A protein surface that mixes greasy side chains with charged ones poses a chemical problem: a binder has to shield the nonpolar parts from water without stranding the polar groups beside them. Our example is a largely helical site on a bacterial core-binding (CB) domain-containing protein, and our binder is a 94-residue miniprotein.

Target sequence: MSPTELERYHRLYELHLTNLTLQGKRPATIDAYSRAVRRISEFFDRSPDTLSTTDLKNFFASLISTHSWSTVKLDRSGLQFFYCHTLNY

Starting binder sequence: KKTAFEFLRELVKIVLSGDYSREEIDKVIDEEFDDPEELKEARKDLFKFVDLAEEKIKKEGVTDDKQIDAVLMSSLFILLDSDDGFFDRFFDSQ

The two are predicted to dock like this:
Amino acid sequence: MSPTELERYHRLYELHLTNLTLQGKRPATIDAYSRAVRRISEFFDRSPDTLSTTDLKNFFASLISTHSWSTVKLDRSGLQFFYCHTLNY
Amino acid sequence: KKTAFEFLRELVKIVLSGDYSREEIDKVIDEEFDDPEELKEARKDLFKFVDLAEEKIKKEGVTDDKQIDAVLMSSLFILLDSDDGFFDRFFDSQ
Repeated sequence: MSPTELERYHRLYELHLTNLTLQGKRPATIDAYSRAVRRISEFFDRSPDTLSTTDLKNFFASLISTHSWSTVKLDRSGLQFFYCHTLNY
Repeated sequence: KKTAFEFLRELVKIVLSGDYSREEIDKVIDEEFDDPEELKEARKDLFKFVDLAEEKIKKEGVTDDKQIDAVLMSSLFILLDSDDGFFDRFFDSQ
């Protein structure tokens, strides 16, 4: 990840945390939704705002073969929150 | 420890066997989740998944393991997308 992309990623990640807190999410939910953003970013070594639909499908195809259903559902919810509330998609 | 795919395959096989009551199936589902709120939504999603997969397997007479796995995968992506168009926003809707 380039220094410019990394700086943008950290800003978006902090906004994600702020949005979760402002919506009154429980600590366990904040932890899970934060991990979701970190997990997909680490999977691609990219900020999630740069990912395509195909990238998300590939991420979830990998996730369902490597993680529990509970993790898959939490990651979907966390990424949905991020894309809807931080990226306004 | 079971992956999401292994769990879902096992769940569908349990349902298709006809050997288990709904209560026994609910217990299997309950053991996968710690959060009561998550469990409520997860049950709804898992029964939707099972219904989609069972219908396709029975209608098409699918017996080959690779074809069964393909049905499970397609049903899973349908389920992950079904409530709010999550993948539709990022899927190529062609």

Every structure and every effect on binding here comes from computation, and none is measured. Each design is compared with the baseline, meaning the best design so far.

At the start, the binder's helices 1, 3 and 4 gather around the target's Trp69, with helices 1 and 4 also meeting Ile64. Phenylalanines in and just after helix 5 cover a patch around the target's Leu56. Binder Asp45 and Asp84 form salt bridges with the target's Lys73 and Arg76, respectively.

We begin with two swaps in binder helix 4, Asp65 to Glu and Ile78 to Lys. Neither original residue has a steady contact with the target. The pair is predicted to improve binding, and both swaps enter the baseline. The new residues also stay off the target, but in helix 3, binder Glu38 gains a hydrogen bond to the target's Thr29, and binder Leu39 settles against Ser70 and Leu74. The effect is probably indirect, perhaps through the binder's own fold, and we cannot assign it to either swap.

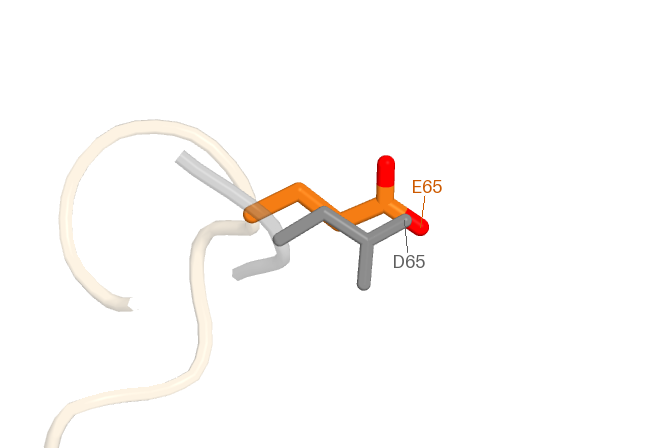
Asp65 to Glu, with no target residue near enough to draw; in the close-ups, old side chains are gray, new ones orange and target residues blue. The close-ups each come from a single predicted structure, whose polar contacts are dashed; a bond that most other predictions lack is treated as absent in the text.

The next design changes Phe33 to Met, in a binder loop where the phenyl ring rests on the target's Trp69. Predicted affinity is about the same, so Phe33 stays. Methionine only grazes Trp69 and Ser70, and binder Phe77 and Leu80 lose some packing, while Asp45 gains packing against the target's Lys73. A snug aromatic contact at position 33 seems dispensable in this setting.

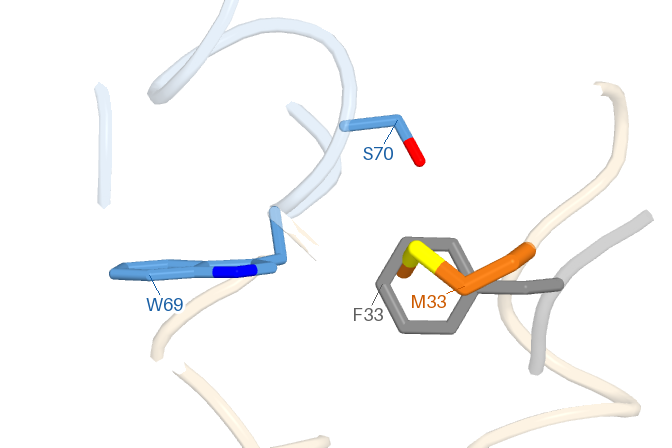
Phe33 to Met, with the target's Trp69 and Ser70.

Now take Ala42 to Leu in helix 3. The alanine lies against the target's Lys73, and its backbone hydrogen-bonds to Trp69. This design is expected to be a weaker binder and is set aside. Leucine still meets Lys73, but the hydrogen bond goes, along with the contacts that binder Glu38 and Leu39 had gained. The larger side chain probably holds helix 3 away from a surface that alanine lets it approach.

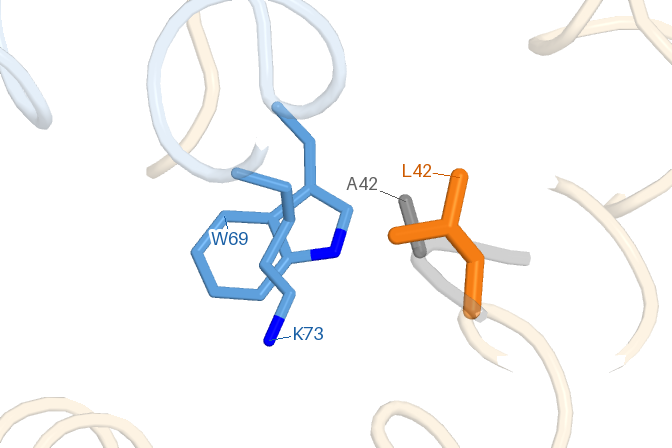
Ala42 to Leu, with the target's Trp69 and Lys73.

In helix 1 we swap Phe5 to Lys. The phenylalanine packs against the target's Ile64, and the two share a backbone hydrogen bond. Predicted affinity is much higher, and Lys5 joins the baseline.

Lysine keeps both interactions. Elsewhere, binder Met73 reaches the target's Ala61 and binder Phe87 reaches Thr53. Binder Glu38 trades Thr29 for a hydrogen bond to Ser70, while Leu39 loses its packing. A plausible reading is that position 5 is partly exposed: lysine can lay its methylene groups on Ile64 and leave its charge in water, whereas a phenyl ring is greasy throughout.

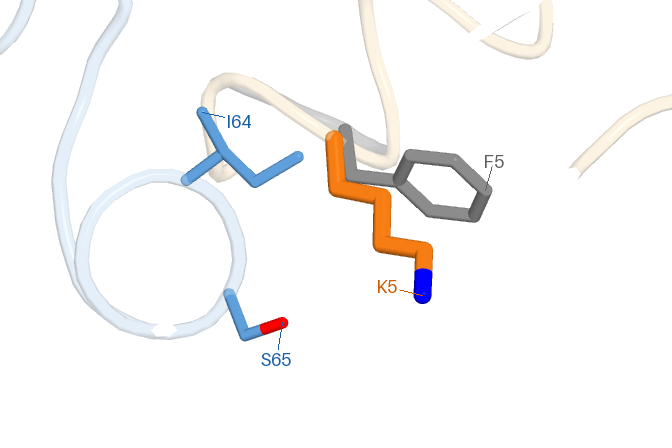
Phe5 to Lys, with the target's Ile64 and Ser65.

Another design combines Lys2 to Leu, in the opening loop, with Lys48 to Leu, in helix 3. Lys2 only brushes the target's Ser68, and Lys48 has no lasting target contact. By the model, binding is about as likely as before, and the baseline stands. The leucines make no more contact than the lysines did, although binder Asp45 now leans on Trp69. Added hydrophobicity presumably earns little where it has nothing to cover.

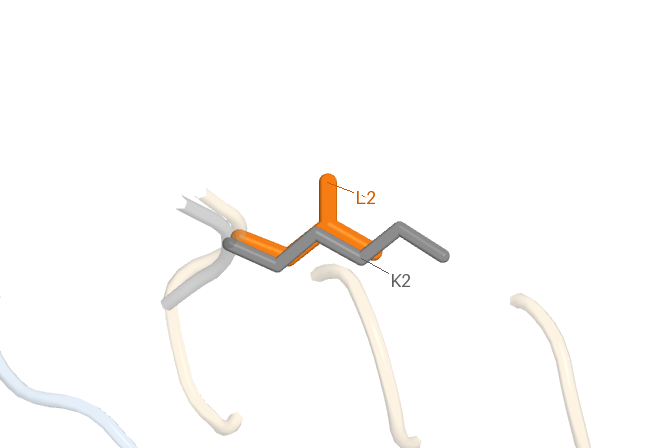
Lys2 to Leu, with no target residue close enough to show.

Consider Lys2 to Leu alone, again replacing a side chain that skims the target's Ser68. Predicted affinity is essentially unchanged, and Lys2 is retained. Leucine skims Ser68 too, and binder Glu38 and Asp45 pick up packing on Ser70 and Trp69. Comparing the two designs suggests that Lys48 to Leu also has little effect.

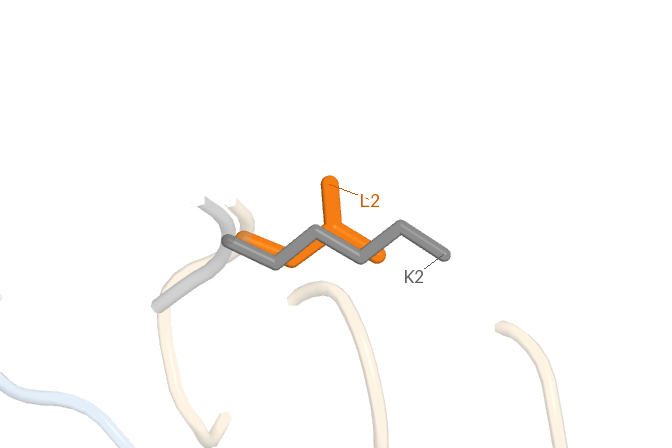
Lys2 to Leu as a single swap, with no target residue in drawing range.

Next come Leu80 to Gln in helix 4 and Arg89 to Ser in helix 5. Leu80 packs against the target's Phe60 and Arg76 and makes a backbone hydrogen bond to Arg76, while Arg89 lightly touches Cys84 and Tyr89. Together the swaps are predicted to destabilize the complex severely, and neither is kept. Gln80 has only a faint contact with Phe60 and none with Arg76, and Ser89 just reaches Tyr89. A polar amide in place of leucine's hydrophobic packing is the likelier cause, though the two swaps are not separated.

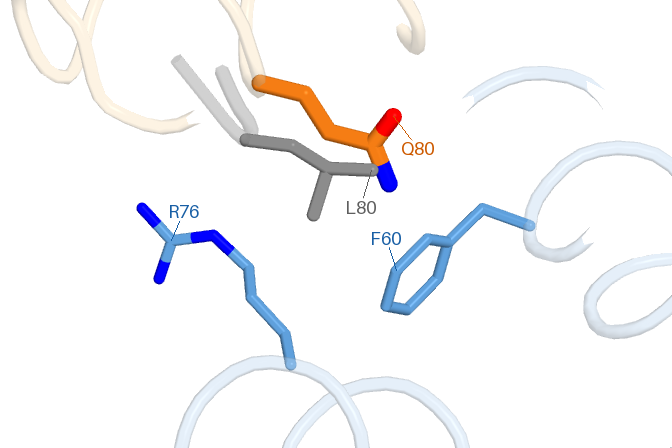
Leu80 to Gln, with the target's Phe60 and Arg76.

The following design makes the swaps Lys5 to Phe and Glu65 to Asp, restoring two starting residues. Lys5 packs on and hydrogen-bonds to the target's Ile64; Glu65 has no steady partner. The result is expected to be a much weaker binder, so the baseline holds. Phe5 keeps the Ile64 contacts and Asp65 stays off the target, but binder Ala4, Glu38 and Met73 lose their links to Ser68, Ser70 and Ala61, despite some new packing elsewhere. This agrees with the single swap at position 5, while leaving the role of position 65 open.

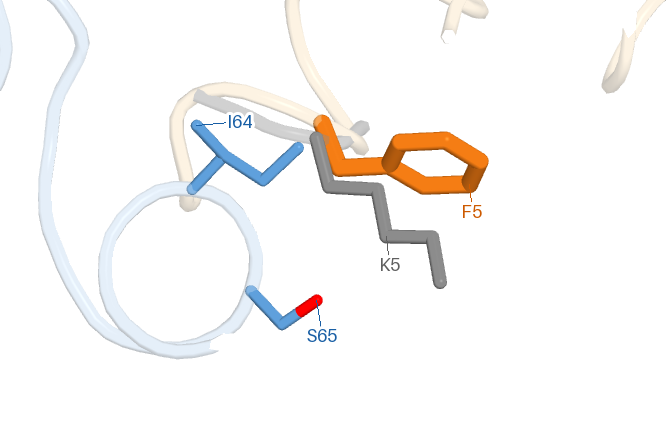
Lys5 to Phe, with the target's Ile64 and Ser65.

We then pair Leu8 to Gln, in helix 1, with Asp84 to Glu, in the loop after helix 4. Leu8 sits against the target's Trp69, while Asp84 in this baseline only grazes Gln80. By the model, this design is far less likely to bind, and it is dropped. Its pose is too uncertain to read contacts from. We might suspect the polar glutamine beside the indole ring, but the longer acid could also contribute.

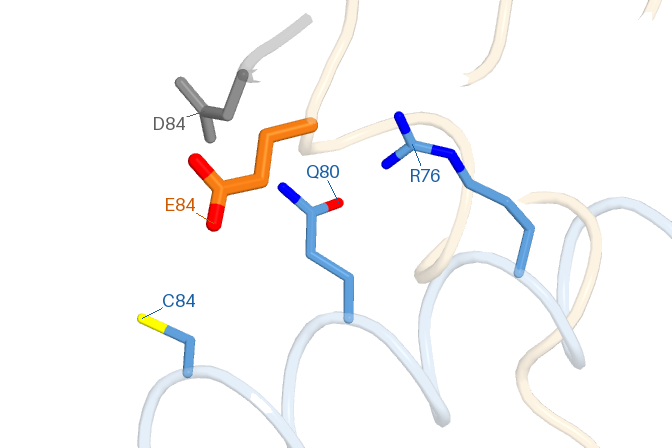
Asp84 to Glu, with the variant laid onto the earlier design's pose and the target's Arg76, Gln80 and Cys84 drawn.

Another pairing is Leu8 to Ile with Phe87 to Gly. Leu8 contacts Trp69, and Phe87, in helix 5, covers the target's Thr53, Leu56 and Lys57, with a backbone hydrogen bond to Thr53. These swaps are predicted to impair binding greatly and are not adopted. Isoleucine still meets Trp69, but glycine holds no steady contact, and binder Phe86 and Phe91 lose some packing as well. Glycine removes a large nonpolar surface and tends to loosen helices, which makes it the stronger suspect without clearing isoleucine.

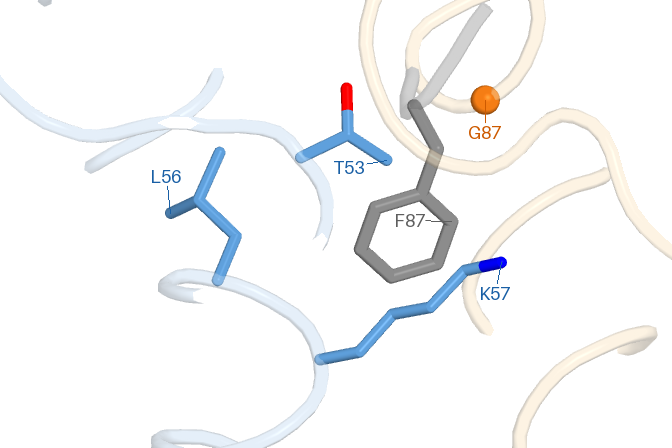
Phe87 to Gly, with the target's Thr53, Leu56 and Lys57.

Two binder residues that press on the target's Trp69 now change together: Phe33 to Ile in the loop and Leu79 to Phe in helix 4. Predicted affinity is much lower, and both originals remain. Ile33 makes only glancing contact with Trp69 and Ser70, Phe79 still packs on Trp69, and binder Glu38 loses its hydrogen bond to Ser70. Since methionine loosened the contact at position 33 without penalty, crowding by Phe79 is a reasonable guess, though branched isoleucine may fit the loop poorly.

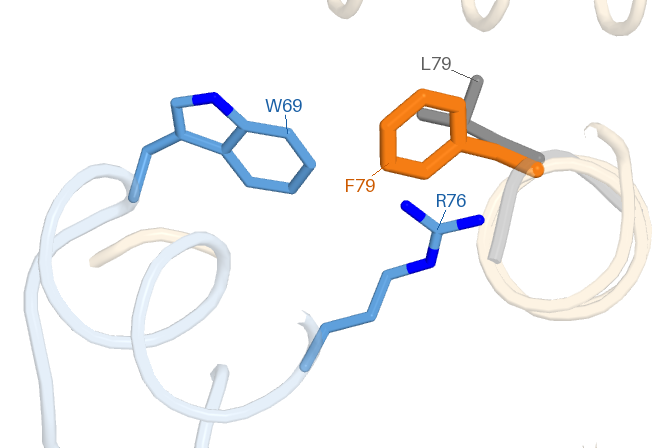
Leu79 to Phe, with the target's Trp69 and Arg76.

At the start of helix 1, we swap Ala4 to Met. The alanine nestles among the target's Ile64, Ser68 and Trp69, with backbone hydrogen bonds to Ile64 and His67. This swap is predicted to destabilize the complex and is left behind. Methionine keeps the hydrogen bonds and reaches Val72, but gives up Ser68. Binder Ala42 and Asp45 gain packing on Trp69 as Leu76 loses it, and Phe90 and Phe91 each shed some contact. The long side chain seems to force a less favorable arrangement around the tryptophan.

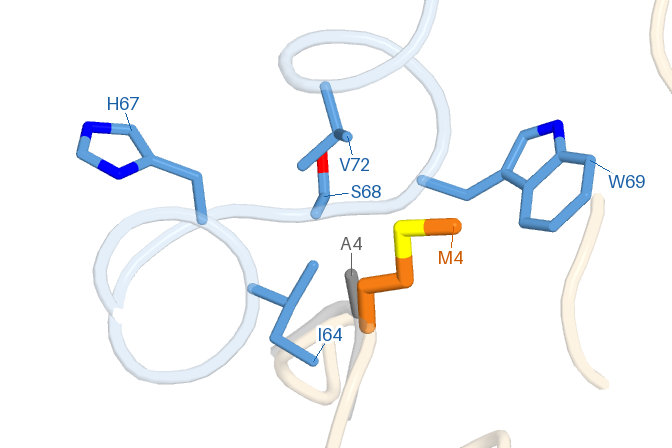
Ala4 to Met, with the target's Ile64, His67, Ser68, Trp69 and Val72.

Staying in helix 1, we combine Lys5 to Gly with Phe7 to Tyr. Lys5 lies on the target's Ile64, and Phe7 just brushes Trp69. The model makes this design less likely to bind, so we keep the baseline. Gly5 preserves the backbone hydrogen bond but has no side chain to pack, and Tyr7 has no steady contact. Binder Thr3 does gain a hydrogen bond to the Ile64 backbone. Lost packing or a more flexible helix could explain the decline, and tyrosine may share in it.

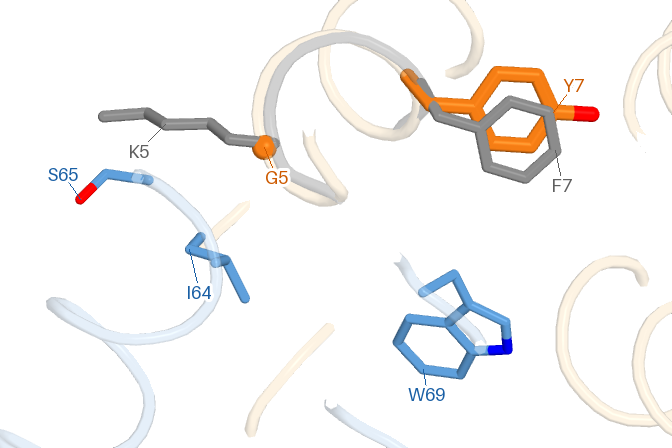
Lys5 to Gly and Phe7 to Tyr, with the target's Ile64, Ser65 and Trp69.

Near the C-terminus, we try Phe87 to Gly with Phe91 to Tyr. Phe87 covers the target's Thr53, Leu56 and Lys57, and Phe91, in the closing loop, contacts Ser52, Thr53, Leu56 and Tyr83. A far weaker binder is expected, and both swaps are discarded. The pose shifts: Gly87 merely grazes Arg76, Tyr91 has no steady partner, and binder Ala4, Leu76 and Leu80 lose contacts. Both designs containing Gly87 fare badly, suggesting that the ring helps anchor this end, although neither tests that swap alone.

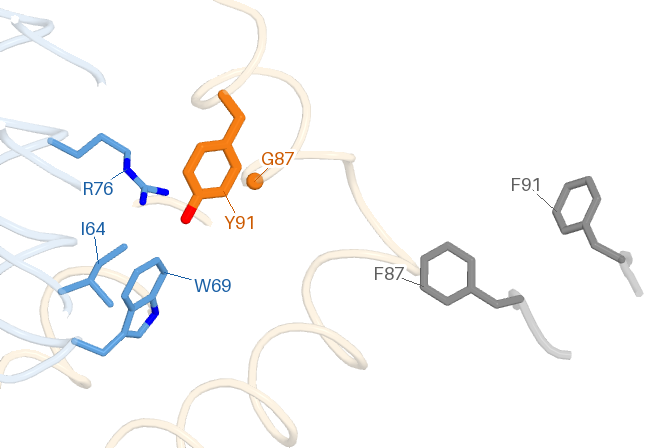
Phe91 to Tyr and Phe87 to Gly, with the old binder laid onto the new pose and the target's Ile64, Trp69 and Arg76 drawn.

In helix 5 we swap Asp88 to Thr, at a position without steady target contact. Predicted affinity hardly moves, and Asp88 stays. Threonine finds no partner either. The position probably faces solvent, where either polar side chain will serve.

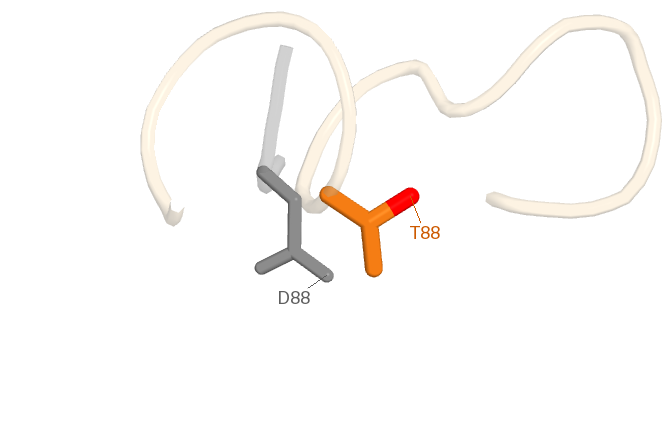
Asp88 to Thr, with no target residue near enough to appear.

Now combine Phe33 to Tyr with Leu72 to Met. Loop residue Phe33 rests on the target's Trp69, and Leu72, in helix 4, lightly touches Ile64. The combination is predicted to impair binding sharply and is not carried forward. Tyr33 only skims Trp69, and Met72 touches Ile64 as lightly as leucine did. These contacts do not explain so large a loss, since Met33 also loosened the Trp69 contact at no apparent cost.

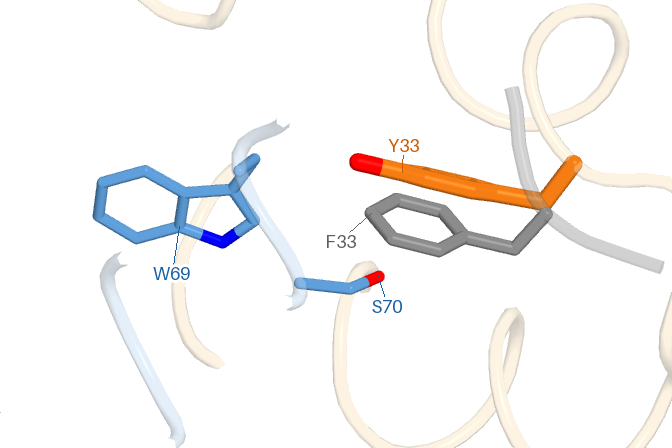
Phe33 to Tyr, with the target's Trp69 and Ser70.

Also in helix 4, we change Met73 to Ile. The methionine spans the target's Ala61 and Ile64. The complex is predicted to be about equally stable, and Met73 is retained. Isoleucine keeps Ala61 but loses Ile64, while binder Phe86 gains packing on the target's Phe60. The position appears to accept either hydrophobic shape.

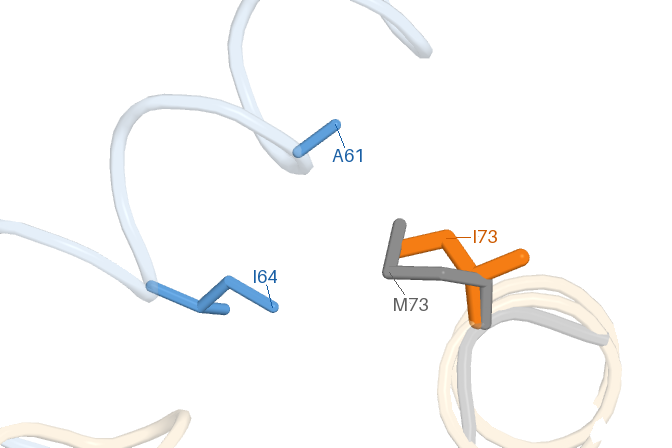
Met73 to Ile, with the target's Ala61 and Ile64.

Returning to the loop after helix 4, we swap Asp84 to Ser. The aspartate has only slight contact with the target's Gln80. Predicted affinity is lower, so Asp84 stays. Yet serine forms hydrogen bonds to both Arg76 and Gln80. Perhaps aspartate's charge attracts Arg76 even without a steady salt bridge, or its side chain shapes the loop. Extra hydrogen bonds need not help, because each replaces bonds to water.

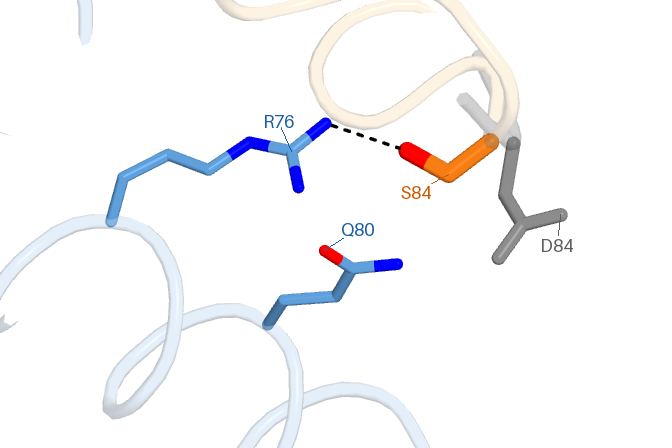
Asp84 to Ser, with the target's Arg76 and Gln80.

The best design overall carries Phe5 to Lys, Asp65 to Glu and Ile78 to Lys. It is expected to be a much stronger binder than the starting design, and its interface is modelled with confidence.

Final binder sequence: KKTAKEFLRELVKIVLSGDYSREEIDKVIDEEFDDPEELKEARKDLFKFVDLAEEKIKKEGVTDEKQIDAVLMSSLFKLLDSDDGFFDRFFDSQ

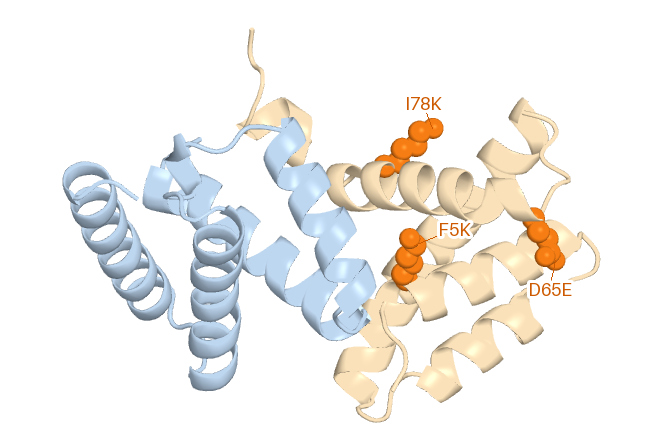
The final complex, with the target pale blue, the binder pale orange and the side chains that differ from the start as orange spheres.

What does this target want? The predictions favor close nonpolar packing around its Ile64 and Trp69, supplied by binder Leu8, Leu46, Leu76 and Leu79, with Phe or Met at position 33 and Met or Ile at 73. They favor small side chains at binder positions 4 and 42, where the backbone hydrogen-bonds to the target, and lysine over phenylalanine at position 5. Glu65 and Lys78 are favored as a pair, though neither steadily touches the target.

Across the rest of the site, the predictions favor Leu80 against the target's Phe60 and Arg76, and binder phenylalanines 86, 87, 90 and 91 over the patch around Leu56 and Tyr83. At the polar rim, the best model places binder Glu38 at Ser70 and binder Asp45 at Lys73, and aspartate is preferred to serine at binder position 84. Binder positions 2, 48 and 88 seem tolerant. The predictions argue against extra bulk at 4 and 42 and, less certainly because these swaps come in pairs, against polar side chains at 8 and 80, glycine at 5 or 87, and an aromatic ring at 79.